# Nanobody recognition of a bacterial PilZ domain-containing protein

The target is a bacterial PilZ domain-containing protein.

Target sequence: MTSEKNRRYPRVPVEIDATLCILLPEQTFQPIVKSAKIVDLSERGAMVEFHGDDSIVRELLRATRYCRLGINPGQGLPEKLIGKAVWVQPISEESGGVRCRVGLYFEEVDDAIVEQLRAYVTKRLRELAAEESQS

Starting nanobody, numbered sequentially along the chain: QVQLQESGGGLVQPGGSLRLSCAASGLSIRYRFMSWYRQAPGKERELVATTGKVGSSAQYADSVKGRFTISRDNAKNTVSLQMNSLKPEDTAVYYCNLDESTWDSPKQYWGQGTQVTVSS

Nothing here is measured: all structures and effects on binding are a model's predictions.

## 1. F33I and G55S

Think of F33I with G55S as a predicted downgrade to binding. The binder trades an aromatic ring for a branched chain in CDR1 and gains a hydroxyl in CDR2. Neither this mutant nor the starting design docks reliably, so contacts cannot explain the loss.

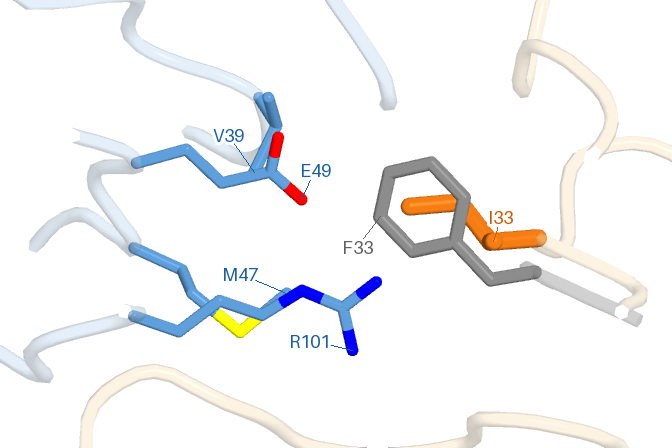
F33I near target V39, M47, E49 and R101, with the old side chain gray, the new one orange and target residues blue. Throughout, dashed lines are the polar contacts of just the one model drawn; the description keeps to bonds found in a majority of the models.

## 2. Y31F and D99H

After Y31F and D99H, the binder is expected to lose affinity relative to the starting design. CDR1 gives up a hydroxyl and CDR3 a negative charge. The binding mode remains uncertain, and neither substitution can be singled out.

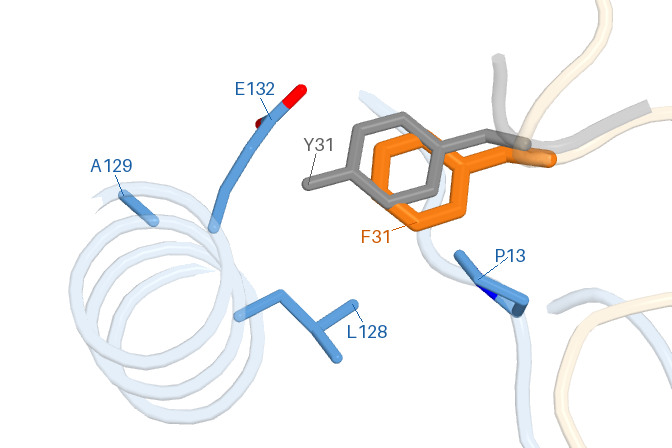
Y31F near target P13, L128, A129 and E132.

## 3. Y31L and S101T

Y31L with S101T is a probable impairment, by prediction. Leucine replaces a CDR1 ring, and threonine adds a methyl group in CDR3. Again there is no dependable complex to interpret, and the starting design stays.

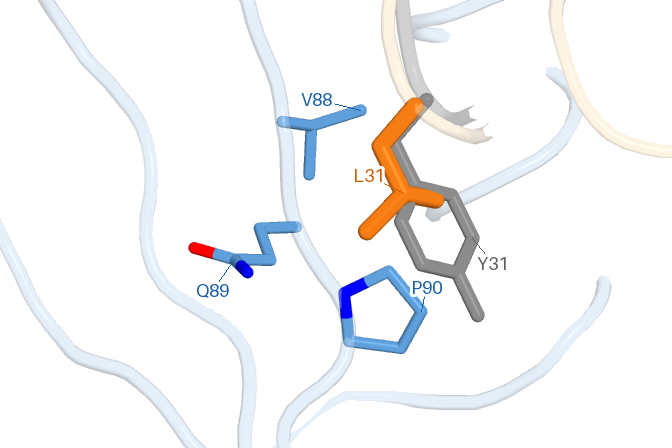
Y31L near target V88, Q89 and P90, with the old binder laid onto the new pose.

## 4. Q108H

For Q108H, the computed call is improved binding. The binder now docks in a credible position, with its new CDR3 histidine hydrogen-bonded to target Q89. The ring may present a polar atom more rigidly than glutamine does, though one bond need not explain the whole change. This mutant becomes the best design so far.

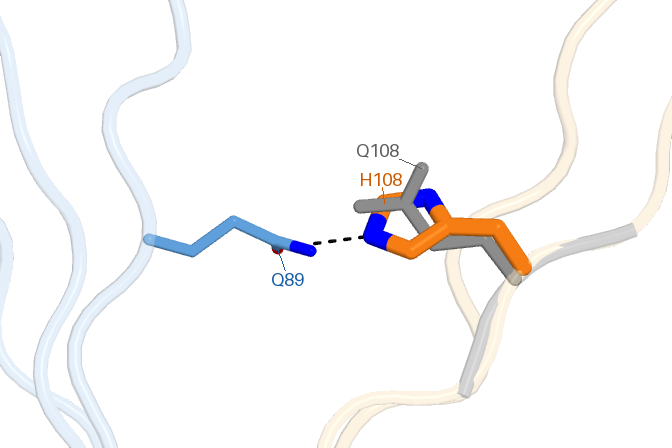
Q108H near target Q89.

## 5. E100D, T102A and D104E

The predicted effect of E100D, T102A and D104E, all in CDR3, is favorable. Binder E100 has no lasting contact, whereas the shorter D100 forms a salt bridge with target R11, and binder S101 gains a backbone hydrogen bond to that arginine. Binder A102 preserves threonine's packing on R11 and backbone bond to target W87. Position 104 still only grazes target V86 and W87. Better engagement of R11 is a plausible cause, but no substitution is isolated, and all three carry forward.

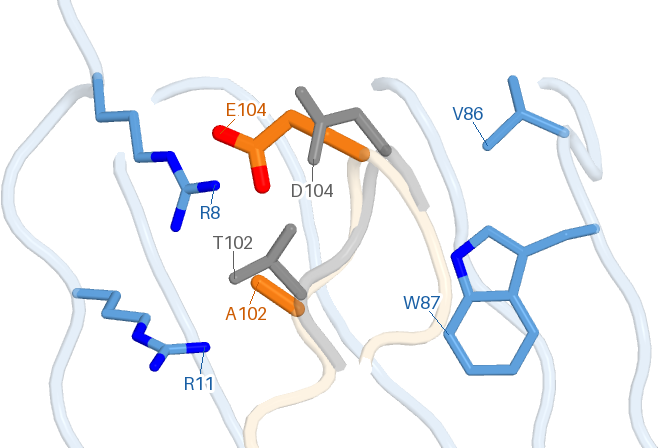
T102A and D104E near target R8, R11, V86 and W87.

## 6. F33W

Count F33W as a modelled downgrade. In CDR1, binder F33 rests against target V39 and R101. Tryptophan keeps both and reaches target M47, but binder Q59 stops packing on target R99. The larger ring may disturb the fit despite touching more residues, and phenylalanine stays.

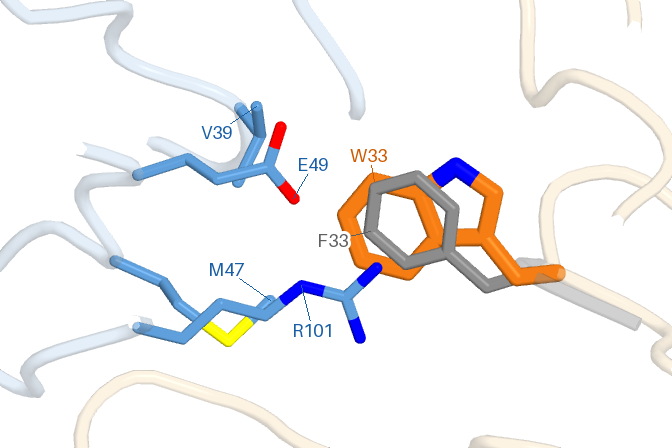
F33W near target V39, M47, E49 and R101.

## 7. Y31Q and K53F

After Y31Q and K53F, predicted affinity falls far below that of the best design so far. Binder Y31 in CDR1 lies against target P13, L128 and E132, hydrogen-bonding to the last, while binder K53 in CDR2 forms a salt bridge with target D40. The mutant has no trustworthy placement. Losing the charge pair could be responsible, but the two substitutions cannot be separated.

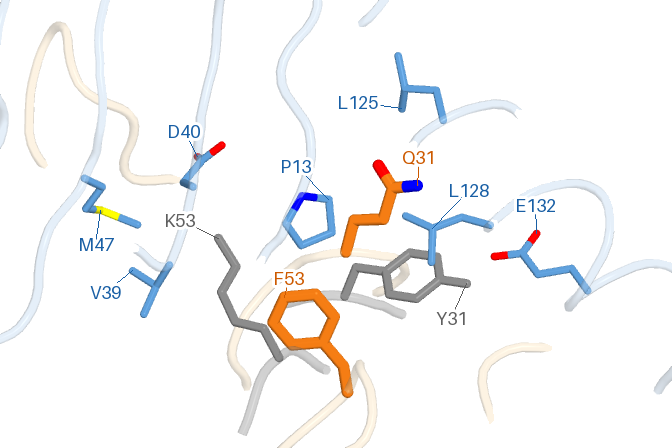
K53F and Y31Q near target P13, V39, D40, M47, L128 and E132.

## 8. P106M

P106M is a probable severe impairment in the model. Binder P106 in CDR3 packs against target W87, and with methionine the docking becomes uncertain. Proline both offers a compact surface to an aromatic ring and restricts the backbone, so a flexible replacement may sacrifice packing and loop shape together.

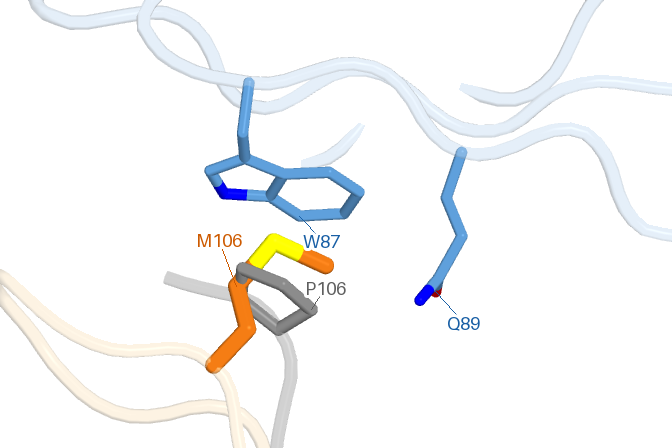
P106M near target W87 and Q89, with the mutant laid onto the earlier design's pose.

## 9. T50I

The computed call on T50I is weakened binding. Threonine and isoleucine at this CDR2 position both merely brush target R101, so the contacts leave the loss unexplained. Threonine is retained.

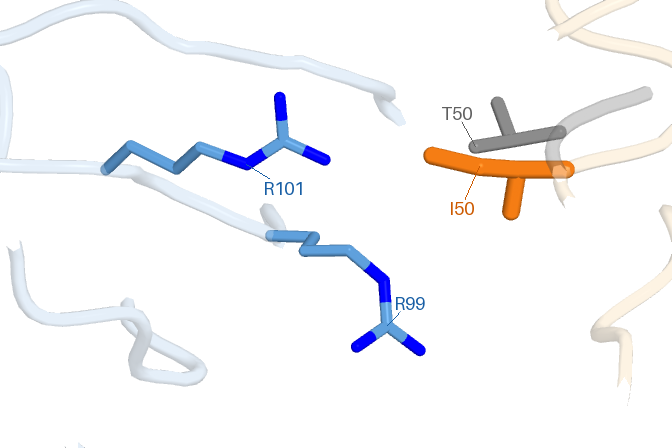
T50I near target R99 and R101.

## 10. F33Y

F33Y has an unfavorable predicted effect. The added CDR1 hydroxyl hydrogen-bonds to target E49, and the ring still meets target R101, but packing on target V39 disappears. Binder L47 also leaves target S92, and binder Q59 loses its hydrogen bond and packing with target R99. The new bond appears to come at the expense of the surrounding fit, so F33 stays.

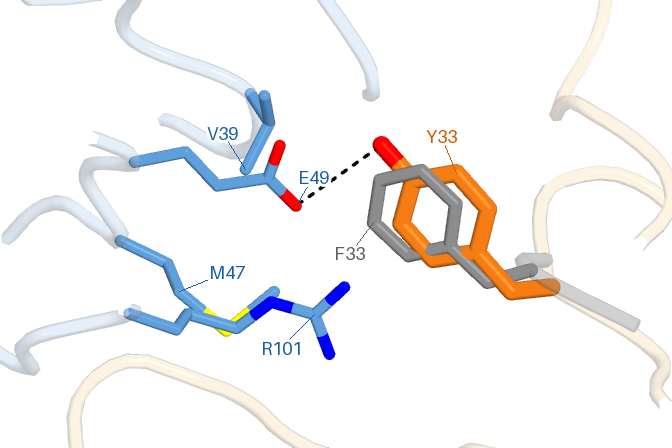
F33Y near target V39, M47, E49 and R101.

## 11. S105H

Think of S105H as neutral for predicted binding. Either side chain at this CDR3 position only skims target W87, which suggests a peripheral site with room to spare. The substitution is not adopted.

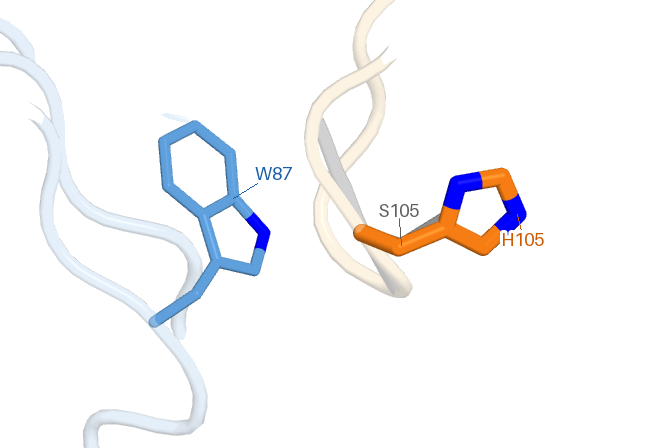
S105H near target W87.

## 12. V54L

After V54L, the binder is expected to gain affinity over the best design so far. Valine in CDR2 contacts only target P13, while leucine extends along P13, V14 and E15. Its longer nonpolar chain probably covers this loop more fully. Binder Q59 loses its packing on target R99, so that loss alone need not be decisive. L54 carries forward.

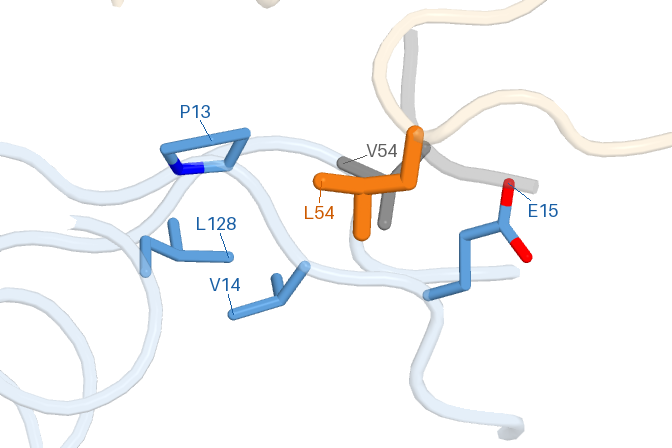
V54L near target P13, V14, E15 and L128.

## 13. F33Q and S101A

F33Q with S101A is a probable large impairment, as computed. Glutamine in CDR1 makes no steady contact where the ring met target V39 and R101. Alanine in CDR3 keeps the backbone bond to target R11 and packing on target M47, but loses target W87. Binder K53, S56 and Q59 also lose their polar links to target D40, E15 and R99, respectively. The interface seems to loosen broadly, and this mutant cannot apportion the blame.

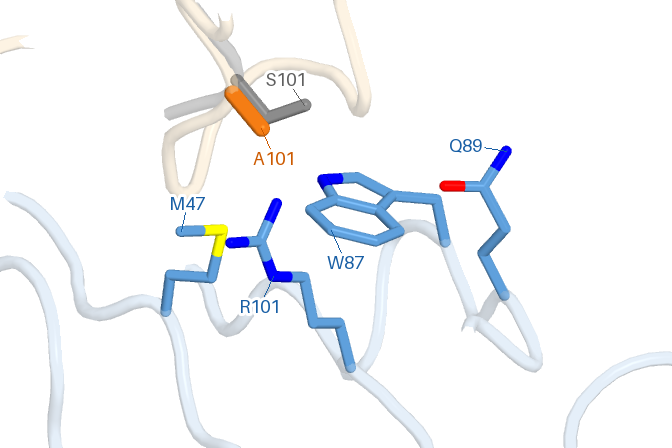
S101A near target M47, W87, Q89 and R101.

## 14. R30N, R32Y and W103G

For R30N, R32Y and W103G together, the prediction is greatly weakened binding. In CDR1, binder R30 and R32 form salt bridges with target E132 and E4, although R32 also lies near the positive target R11. In CDR3, binder W103 packs against target R44, G45, A46, L104 and Y105, with a hydrogen bond to target S42 and a backbone bond to target W87. The mutant cannot be placed reliably. Removing so broadly engaged a ring is a likely cause, though both charges vanish with it.

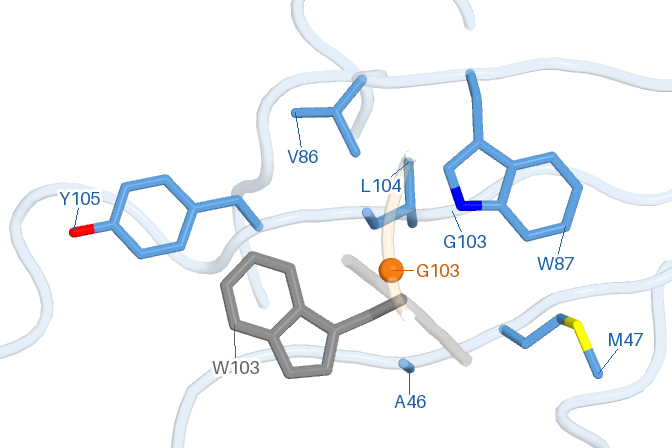
W103G near target A46, M47, W87, L104 and Y105, with the mutant laid onto the earlier design's pose.

## 15. S101A

The predicted effect of S101A alone is strongly unfavorable. This CDR3 serine packs against target M47 and W87 and bonds through its backbone to target R11, and removing its hydroxyl leaves the docking uncertain. The substitution is thus damaging without F33Q. The hydroxyl may support a snug fit or the loop's shape, but the contacts do not settle which.

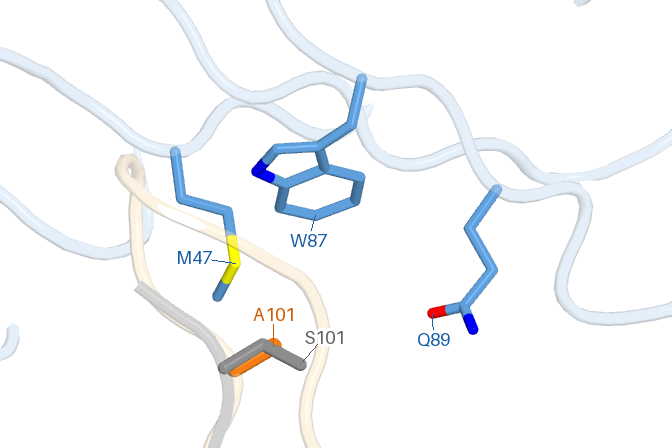
S101A near target M47, W87 and Q89.

## 16. R32H, D100L and W103T

Think of R32H, D100L and W103T as a major predicted downgrade. The binder gives up the CDR1 charge that pairs with target E4, the CDR3 charge that pairs with target R11, and the large ring beside target L104 and Y105. No convincing complex remains. Any relief of repulsion, between binder R32 and target R11 or binder D100 and target E4, apparently fails to compensate. Individual contributions remain unresolved.

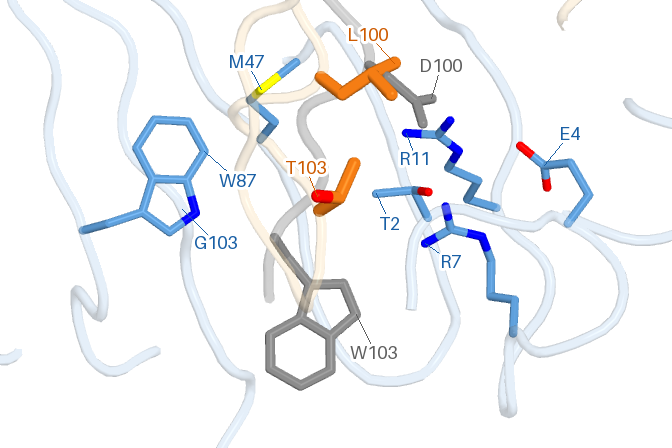
W103T and D100L near target E4, R7, R11, M47 and W87, with the mutant laid onto the earlier design's pose.

## 17. Y31G and G52S

After Y31G and G52S, predicted affinity rises above that of the best design so far. Glycine in CDR1 surrenders tyrosine's contacts with target L128 and E132 and only grazes target P13. Serine in CDR2 lightly touches target E15, where glycine had no stable contact. Elsewhere, binder F33 gains packing on target M47, binder K53 on target V39, and binder Q59 on target R99. The loops may settle more closely, although neither substitution can take sole credit. Both carry forward.

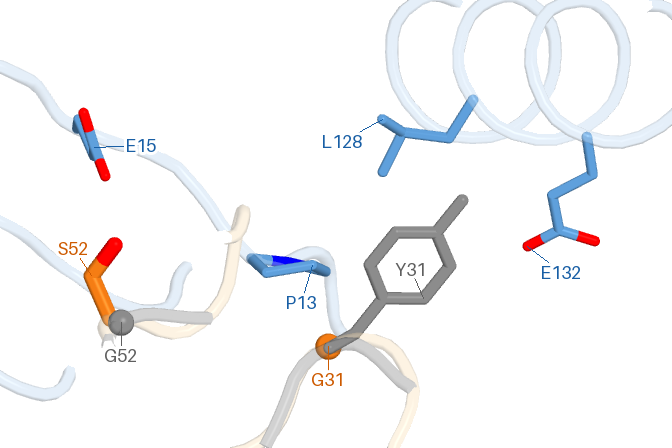
Y31G and G52S near target P13, E15, L128 and E132.

## 18. R30W

R30W is a probable wash for modelled binding. In CDR1, arginine's packing and salt bridge with target E132 give way to tryptophan's packing on target P13 and L128, and binder L54 also reaches L128. Nonpolar contact seems to offset the lost charge pair. R30 is retained.

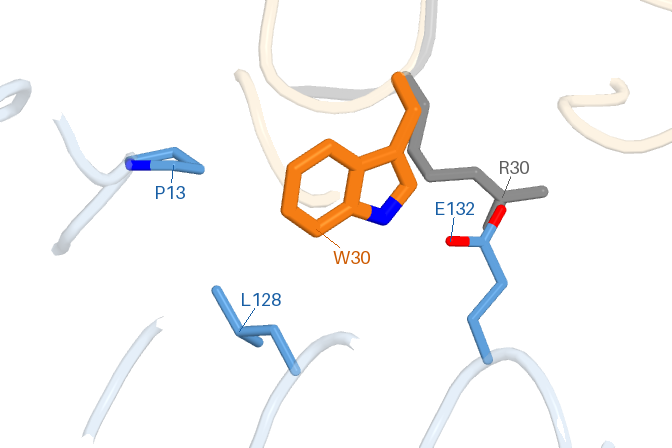
R30W near target P13, L128 and E132.

## What the target wants from a binder

The best design overall is mutant 17, carrying Y31G, G52S, V54L, E100D, T102A, D104E and Q108H. It has a confidently modelled interface and is predicted to bind far better than the starting design.

Final sequence: QVQLQESGGGLVQPGGSLRLSCAASGLSIRGRFMSWYRQAPGKERELVATTSKLGSSAQYADSVKGRFTISRDNAKNTVSLQMNSLKPEDTAVYYCNLDDSAWESPKHYWGQGTQVTVSS

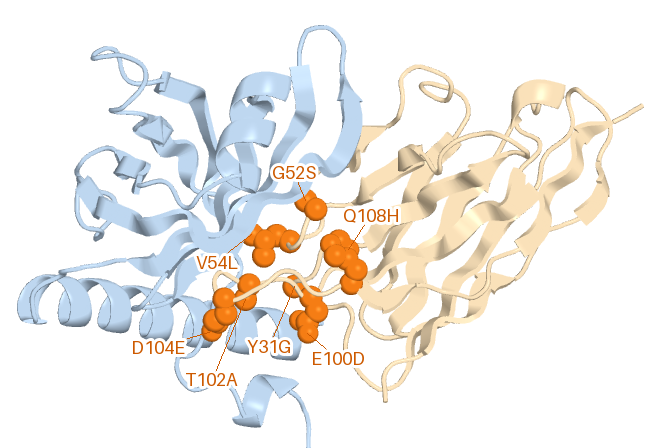
The final complex, with the target pale blue, the binder pale orange and side chains that differ from the start as orange spheres.

The predictions favor a closely fitted CDR3: serine at binder 101 against target M47 and W87, proline at 106 against W87, and histidine at 108 bonding to target Q89. Binder W103 makes the broadest contact, around target R44–A46, L104 and Y105, although it is never changed alone. In the other loops, they favor phenylalanine at binder 33 against target V39, M47 and R101, and leucine at 54 along target P13–E15.

Complementary charges surround this packing. Binder D99, D100 and E104 pair with target R101, R11 and R7, while binder R30, R32 and K53 pair with target E132, E4 and D40, respectively. Binder S56 and Q59 add hydrogen bonds to target E15 and R99. Most of these pairings are not tested individually.

The predictions argue against enlarging binder F33, removing the S101 hydroxyl, replacing P106 with methionine or T50 with isoleucine, and stripping W103 together with nearby charges. They tolerate tryptophan at binder 30 and histidine at 105, and favor glycine at 31 when paired with serine at 52. On this surface, an added contact appears useful only when the rest of the interface still fits.